# Mutations in a nanobody against a DUF1499 protein

The target is a DUF1499 domain-containing protein from Gemmatimonadota.

Target sequence: MVARGFWEALTQNSAQTQENAEDPRLRGRTYVVPFARVWDEIVSMIESHQRWRLIRADEATGLIHAEATARVFRFVDDLRVKVKLDSNALTRVDMWSASRARRGDLGSNARRIARFCRELDRRLGIQS

Starting nanobody, numbered sequentially: QVQLVESGGGLVQPGGSLRLSCVASGFTVSSYNMNWFRQAPGKEREFVAGVIRYSDNTYYADSVKGRFTVSRDDAKNTVYLQMNSLKPEDTGVYYCKRWDNVKGEALWGQGTQVTVSS

In silico complex, binder last:
Amino acid sequence: MVARGFWEALTQNSAQTQENAEDPRLRGRTYVVPFARVWDEIVSMIESHQRWRLIRADEATGLIHAEATARVFRFVDDLRVKVKLDSNALTRVDMWSASRARRGDLGSNARRIARFCRELDRRLGIQS
Amino acid sequence: QVQLVESGGGLVQPGGSLRLSCVASGFTVSSYNMNWFRQAPGKEREFVAGVIRYSDNTYYADSVKGRFTVSRDDAKNTVYLQMNSLKPEDTGVYYCKRWDNVKGEALWGQGTQVTVSS
Repeated sequence: MVARGFWEALTQNSAQTQENAEDPRLRGRTYVVPFARVWDEIVSMIESHQRWRLIRADEATGLIHAEATARVFRFVDDLRVKVKLDSNALTRVDMWSASRARRGDLGSNARRIARFCRELDRRLGIQS
Repeated sequence: QVQLVESGGGLVQPGGSLRLSCVASGFTVSSYNMNWFRQAPGKEREFVAGVIRYSDNTYYADSVKGRFTVSRDDAKNTVYLQMNSLKPEDTGVYYCKRWDNVKGEALWGQGTQVTVSS
């Protein structure tokens, strides 16, 4: 029998954040920065990315959807971002990134989230 | 009723400069994220530069960083793109874009042609 890890690698094609994730790259971000500033920076980051296309950004729900289009025009990955105020009125950012390909992502979605979060920190002037 | 009108394009030699203007009607430019995009023949539109609403925060594509400057003149309700050290690769139609965070919609201008050739 093929090991369970083989089938998971063939089907595991996404990563998402949560605050207490074991993987530190997947913990998302919580900012002492107003919602509108964080929202505007995220939209700007997506629009300025050469291979991403903003599909939808709904400020009222805090939900954003973008596509990352590879040079091969059939390969599209999804990025979804949620921006909200948490119970302490801080701005929480969570993300989900998924490959549309039917095989495993080899960690690429987690790396995309990590790079996105680092760039967001930089745009908001947060030192790391 | 709402409208964006780009102007200032033209033919220029490599190394030259152009200043594009985007005049807005029917809304206040400082209330929206305003962006410049460009499109070469046979290619998709690509981001060039932007300025974030209610701020002086600007962002640039890597390919134009250091050569182009975006700015906003609230009194004239106009967004500018100063393009210096122009290269043939900068050739295309340049579009002004308004992003409406409340509606989640983009408004595009008609575009202005920039041609950089010897």

All structures and binding outcomes here were predicted by computer, and none was measured.

## Trial 1: Asn101Val and Val102Tyr

Mutating the neighboring CDR3 residues with Asn101Val and Val102Tyr weakened predicted binding relative to the starting design, which remained the working design. Asn101 had hydrogen-bonded to the target's Trp39 and Asp40 and rested against Trp39, while Val102 only grazed target Glu59. The variant could not be placed reliably on the target. A valine side chain makes no hydrogen bonds, which may have mattered, but so may the bulk of the tyrosine.

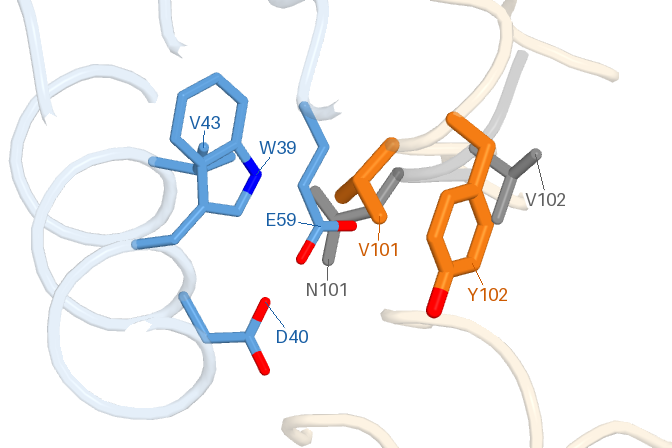
Asn101Val and Val102Tyr beside target Trp39, Asp40, Val43 and Glu59, with old side chains in gray, new ones in orange and target residues in blue. Throughout, dashed lines are the polar contacts of just the one model drawn; the discussion ignores those that don't recur across predictions.

## Trial 2: Asn33Met and Lys97Thr

Asn33Met in CDR1 with Lys97Thr in CDR3 was predicted to be harmful and was dropped. Asn33 had only brushed target Asp40, whereas Lys97 had formed a salt bridge with target Glu47. No dependable binding mode emerged. Short, neutral threonine cannot replace that charge pair, though the two mutations could not be judged separately.

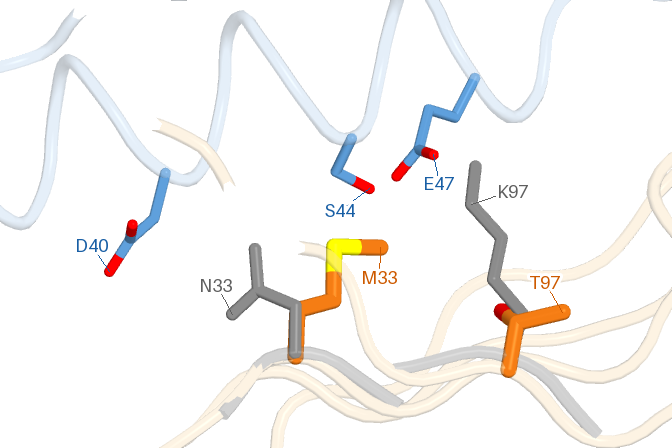
Asn33Met and Lys97Thr, overlaid on the earlier design's pose, with target Asp40, Ser44 and Glu47.

## Trial 3: Ile52Arg

Ile52Arg in CDR2 scored below the working design and was not kept. The isoleucine had lain against Asp40 on a target helix, and with arginine the placement of the nanobody became uncertain. A positive charge might seem suited to this acidic surface, but the position apparently preferred a compact nonpolar side chain.

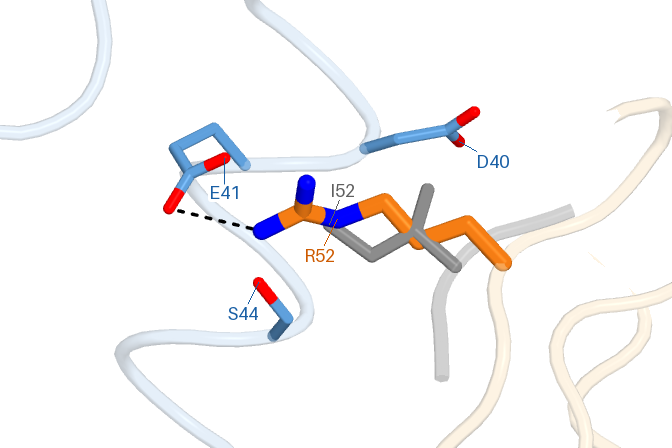
Ile52Arg with target Asp40, Glu41 and Ser44.

## Trial 4: Tyr59Gln and Lys97Leu

Predicted affinity decreased with Tyr59Gln in CDR2 and Lys97Leu, so neither was retained. Tyr59 had linked two parts of the target, hydrogen-bonding to Glu41 and leaning on Arg123. Glutamine lacks its ring, and leucine cannot form the salt bridge to target Glu47. Either loss could account for the poorly defined complex.

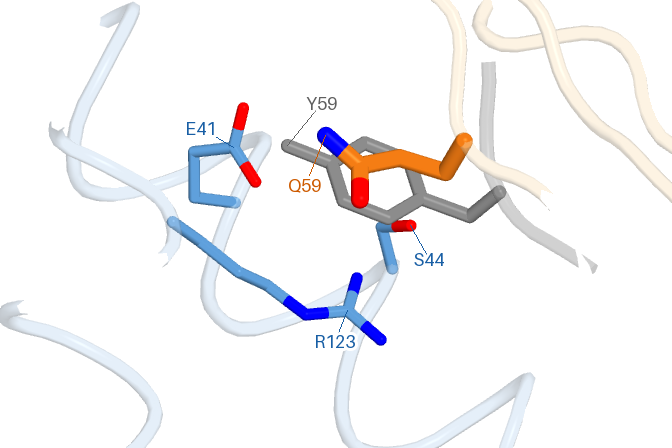
Tyr59Gln with target Glu41, Ser44 and Arg123.

## Trial 5: Asp56Gly and Asn101Ser

Asp56Gly in CDR2 with Asn101Ser gave stronger predicted binding, and this variant became the working design. Position 56 had no lasting target contact before or after. Ser101 kept a hydrogen bond to target Trp39 but gave up the asparagine's packing there and its bond to Asp40. Elsewhere, binder Ile52 gained contact with target Glu41, and framework Phe47 lost contact with target Glu47.

These contacts do not clearly explain the gain. Removing a negative charge from a loop facing an acidic helix may have helped, but neither mutation was tested alone.

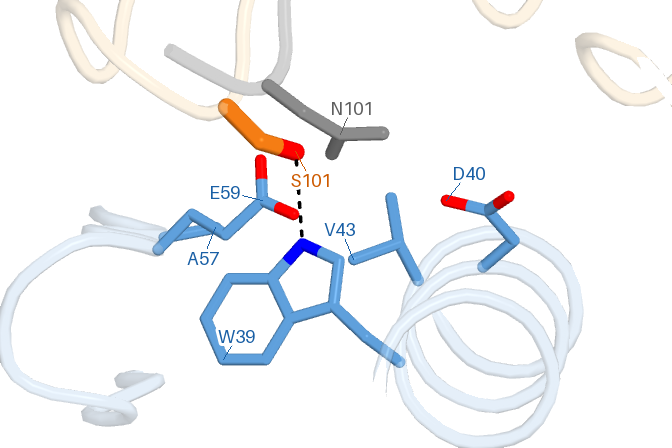
Asn101Ser with target Trp39, Asp40, Val43, Ala57 and Glu59.

## Trial 6: Arg53Ser and Tyr59Asn

The CDR2 pair Arg53Ser and Tyr59Asn scored far below the new working design and was discarded. Arg53 had lain against target Asp40 and formed salt bridges with both Asp40 and Glu59. Serine has neither its charge nor its reach, and asparagine is probably too short to span target Glu41 and Arg123 as Tyr59 did. The variant had no reliable pose.

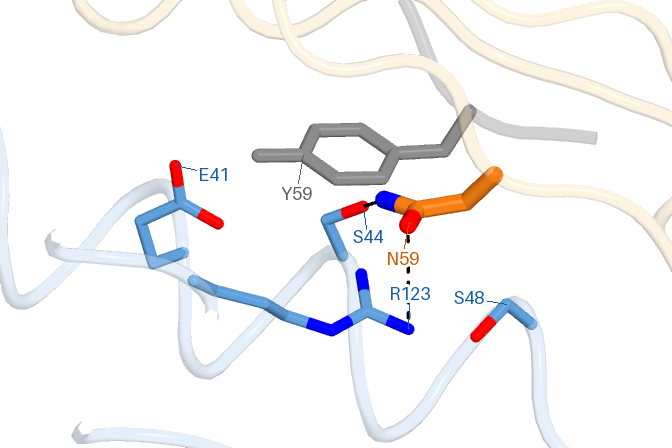
Tyr59Asn with target Glu41, Ser44, Ser48 and Arg123.

## Trial 7: Ile52Trp and Tyr59Ser

With Ile52Trp and Tyr59Ser, predicted binding was much weaker, and the working design stood. Ile52 had been nestled against target Asp40, Glu41 and Ser44, where tryptophan may have been too large. Serine also removed the ring that reached target Arg123. Either change could have left the complex unresolved, as it was here.

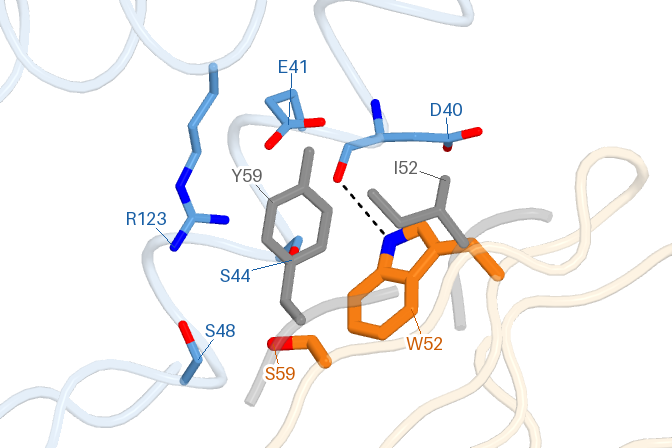
Ile52Trp and Tyr59Ser with target Asp40, Glu41, Ser44, Ser48 and Arg123.

## Trial 8: Asn35Tyr and Tyr59Lys

Asn35Tyr in CDR1 with Tyr59Lys was predicted to be very harmful and was set aside. Asn35 had hydrogen-bonded to target Glu47, the partner of binder Lys97, and Tyr59 had contacted target Glu41 and Arg123. The model found no convincing arrangement for the variant. Tyrosine may have crowded the polar cluster around Glu47, while lysine could have brought a like charge toward Arg123.

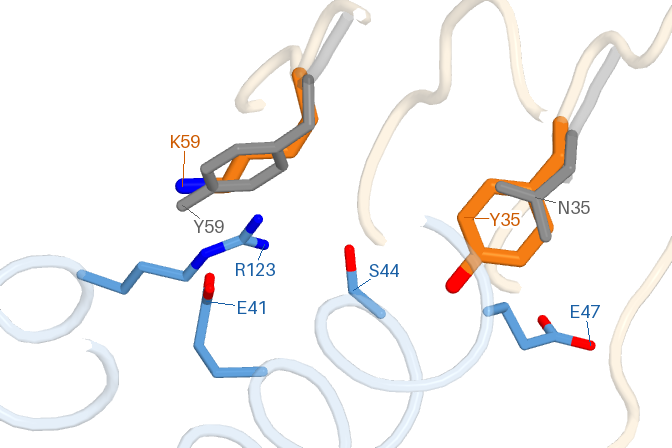
Tyr59Lys and Asn35Tyr with target Glu41, Ser44, Glu47 and Arg123.

## Trial 9: Arg53Gln and Ser101Asp

Predicted affinity decreased sharply with Arg53Gln and Ser101Asp, and both were left behind. Glutamine could not keep the salt bridges to target Asp40 and Glu59, and aspartate replaced the serine that bonded to target Trp39. Both mutations made the binder more negative near an acidic patch, a plausible reason why no reliable pose remained.

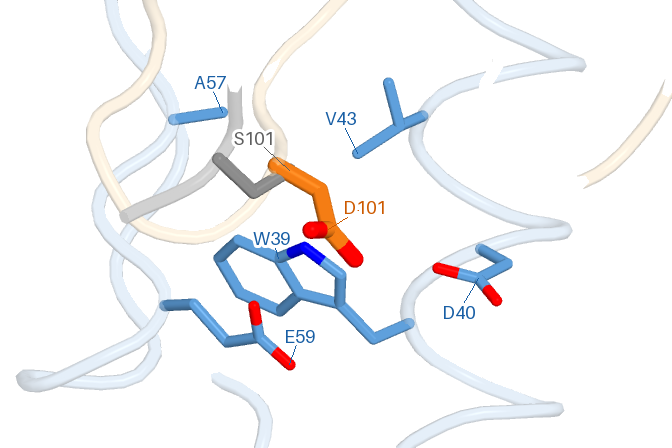
Ser101Asp, overlaid on the earlier design's pose, with target Trp39, Asp40, Val43, Ala57 and Glu59.

## Trial 10: Asn33Tyr and Lys97Tyr

Asn33Tyr with Lys97Tyr scored well below the working design and went no further. Asn33 had sat lightly against target Asp40, Val43 and Ser44, and Lys97 had paired with target Glu47. The nanobody's position became uncertain, perhaps because two rings crowded the helix, the salt bridge was lost, or both.

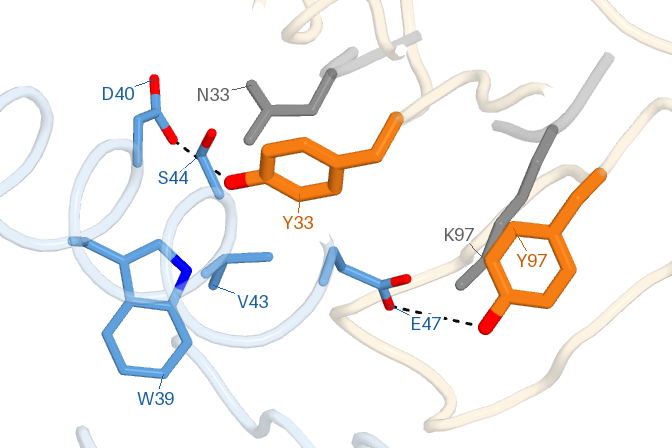
Asn33Tyr and Lys97Tyr with target Trp39, Asp40, Val43, Ser44 and Glu47.

## Trial 11: Ile52Leu and Val102Ser

Ile52Leu with Val102Ser weakened predicted binding and was not adopted. Leucine kept contact with target Asp40 but lost Glu41 and Ser44. Ser102 only skimmed target Asp58 and Glu59, much as valine had skimmed Glu59, and binder Trp99 lost its contact with target Ala57. The thinner packing suggested that isoleucine's branching fitted the helix better, although the serine may have contributed.

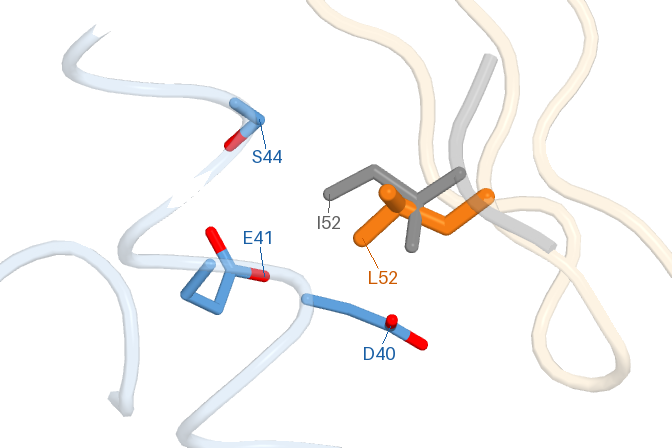
Ile52Leu with target Asp40, Glu41 and Ser44.

## Trial 12: Val102Glu

Val102Glu was predicted to be helpful and was carried into the working design. Valine had made marginal contact with target Glu59, and glutamate made no persistent contact at all. The contacts do not explain the improvement, and charge alone would have argued against a glutamate near Glu59.

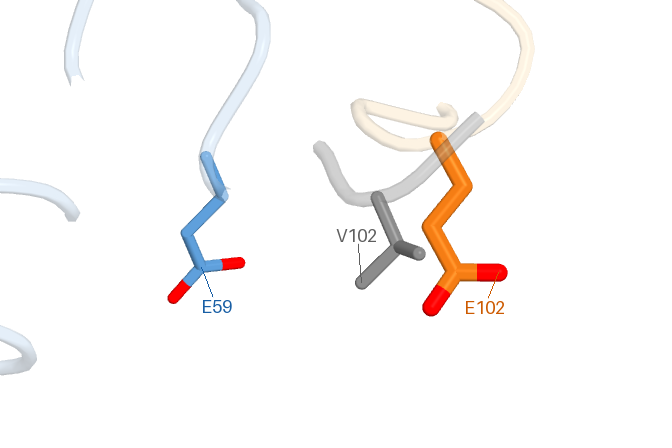
Val102Glu with target Glu59.

## Trial 13: Lys97Arg

Lys97Arg made predicted binding far weaker, so lysine stayed. Arginine preserved the positive charge that had paired with target Glu47, yet the complex could no longer be modelled with confidence. Because this mutation came alone, it showed that charge was not sufficient. The broad guanidinium group probably fitted poorly where lysine's small amino group had sat.

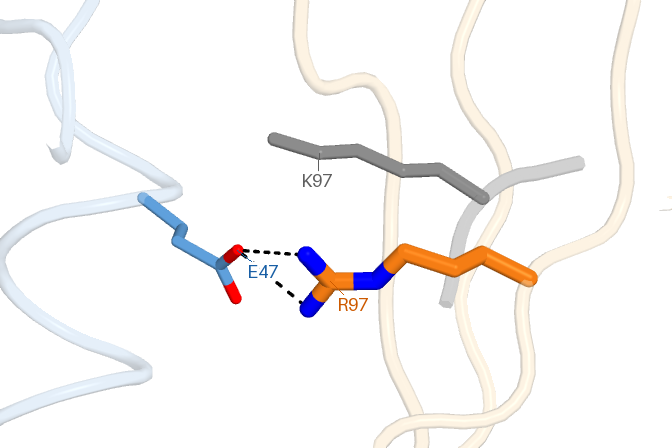
Lys97Arg with target Glu47.

## Trial 14: Tyr54Ile

Tyr54Ile in CDR2 was predicted to be harmless but offered no gain, and tyrosine was retained. The ring had rested on target Ala36, while isoleucine made only glancing contacts with Ala36, Arg37 and Asp40. An aromatic residue did not appear essential here at this stage.

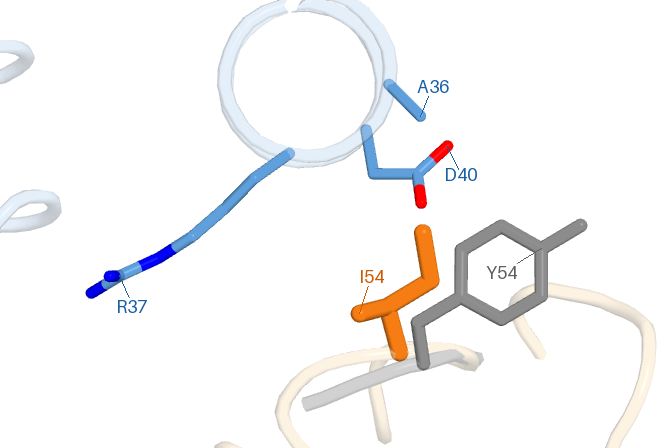
Tyr54Ile with target Ala36, Arg37 and Asp40.

## Trial 15: Tyr59Lys

Tyr59Lys on its own decreased predicted affinity and was not kept. Lysine still lay against target Arg123, but it lost the hydrogen bond to target Glu41 and put a positive charge next to the arginine. Tyrosine probably suited this spot because it could reach both oppositely charged residues while repelling neither.

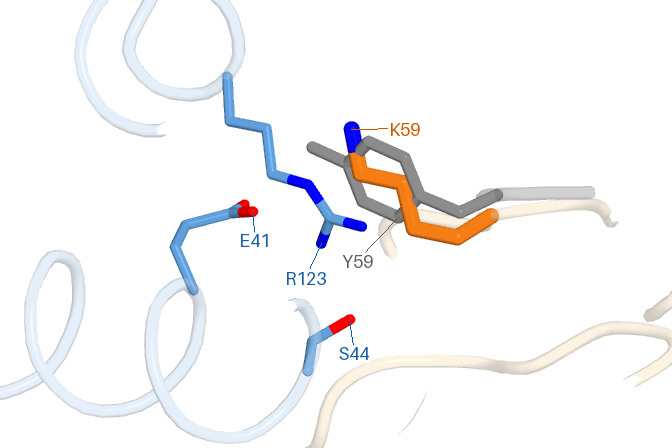
Tyr59Lys with target Glu41, Ser44 and Arg123.

## Trial 16: Tyr54Gln and Lys97Leu

Tyr54Gln with Lys97Leu scored far below the working design, which was left unchanged. The pair replaced the ring on target Ala36 and the charge facing target Glu47, and no trustworthy pose resulted. Leucine was the likelier cause, since position 54 had tolerated isoleucine and every variant lacking Lys97 had fared badly, but glutamine was never tested alone.

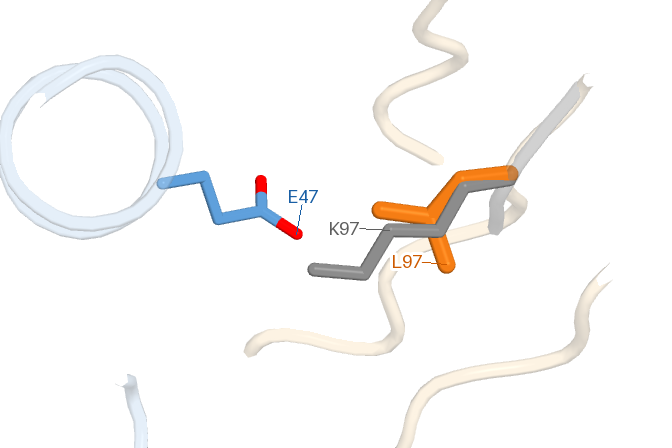
Lys97Leu, overlaid on the earlier design's pose, with target Glu47.

## Trial 17: Ser55Gly and Glu102Leu

Ser55Gly in CDR2 with Glu102Leu made predicted binding much stronger, and the variant became the working design. Ser55 had lightly touched target Arg37 and Glu41, but neither new residue held a steady contact. The gains appeared elsewhere: binder Tyr54 now also lay against target Pro34 and Arg37, and the backbone of framework Arg45 hydrogen-bonded to target Gln50. Binder Ile52 lost contact with target Ser44.

A second consecutive glycine may have let CDR2 settle Tyr54 against the target. The effect of the leucine could not be separated from this.

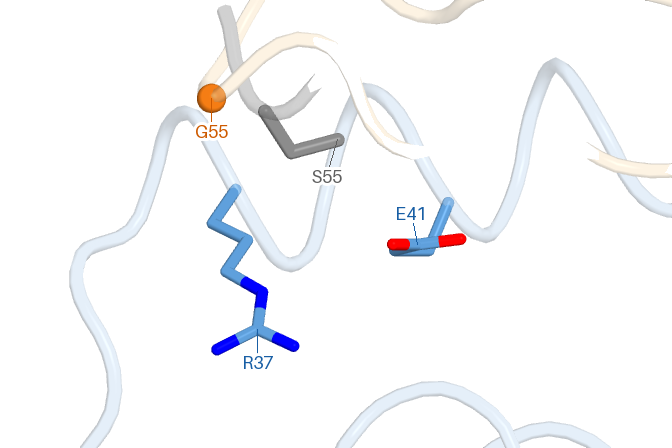
Ser55Gly with target Arg37 and Glu41.

## Trial 18: Asn57Gln

Asn57Gln in CDR2 left predicted affinity about the same and was not taken up. Asparagine had hydrogen-bonded to target Glu41, which the longer glutamine only brushed. That bond seemed dispensable, perhaps because binder Tyr59 also engaged Glu41.

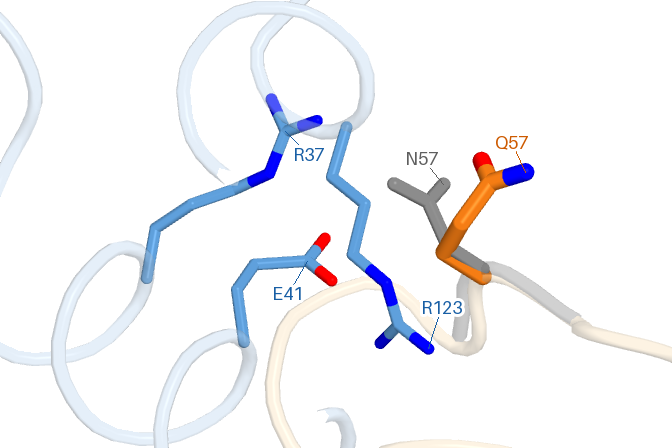
Asn57Gln with target Arg37, Glu41 and Arg123.

## The final design

The best design came from trial 17 and scored far above the start, with a confidently predicted interface. It carried Ser55Gly, Asp56Gly, Asn101Ser and Val102Leu, the last by way of glutamate.

Final sequence: QVQLVESGGGLVQPGGSLRLSCVASGFTVSSYNMNWFRQAPGKEREFVAGVIRYGGNTYYADSVKGRFTVSRDDAKNTVYLQMNSLKPEDTGVYYCKRWDSLKGEALWGQGTQVTVSS

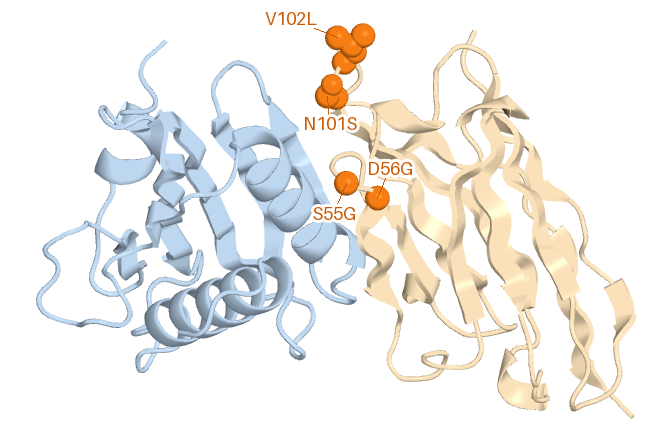
The final complex, with the target in pale blue, the binder in pale orange and side chains that differ from the start as orange spheres.

## What the predictions favor

The modelled interface centered on the target's acidic helix, especially Asp40, Glu41 and Glu47. The predictions favored a compact isoleucine at binder position 52 against Asp40 and Glu41, and a neutral tyrosine at 59 spanning Glu41 and Arg123. They also favored Lys97, even over arginine, although its salt bridge to Glu47 was not among the final model's contacts. Arg53, pairing with target Asp40 and Glu59, and the small amides Asn33 and Asn35, bonding to the Asp40 backbone and Glu47 respectively, looked worth keeping, but were only mutated alongside other residues.

Around this core, binder Tyr54 covered target Pro34, Ala36, Arg37 and Asp40, and Trp99 gave hydrophobic contact with the target strand at Leu54 and Ile55. Framework Glu44 and Arg45 bonded to target Gln50, and Phe47 met target Ser48. Neither Trp99 nor the framework was varied.

Predicted gains came from mutations around the main contacts, ending with glycines at binder positions 55 and 56, serine at 101 and leucine at 102, while 54 and 57 each tolerated a substitution. The predictions argued against bulkier residues facing the helix, removing the binder's positive charges at 53 and 97, and placing a positive charge beside target Arg123.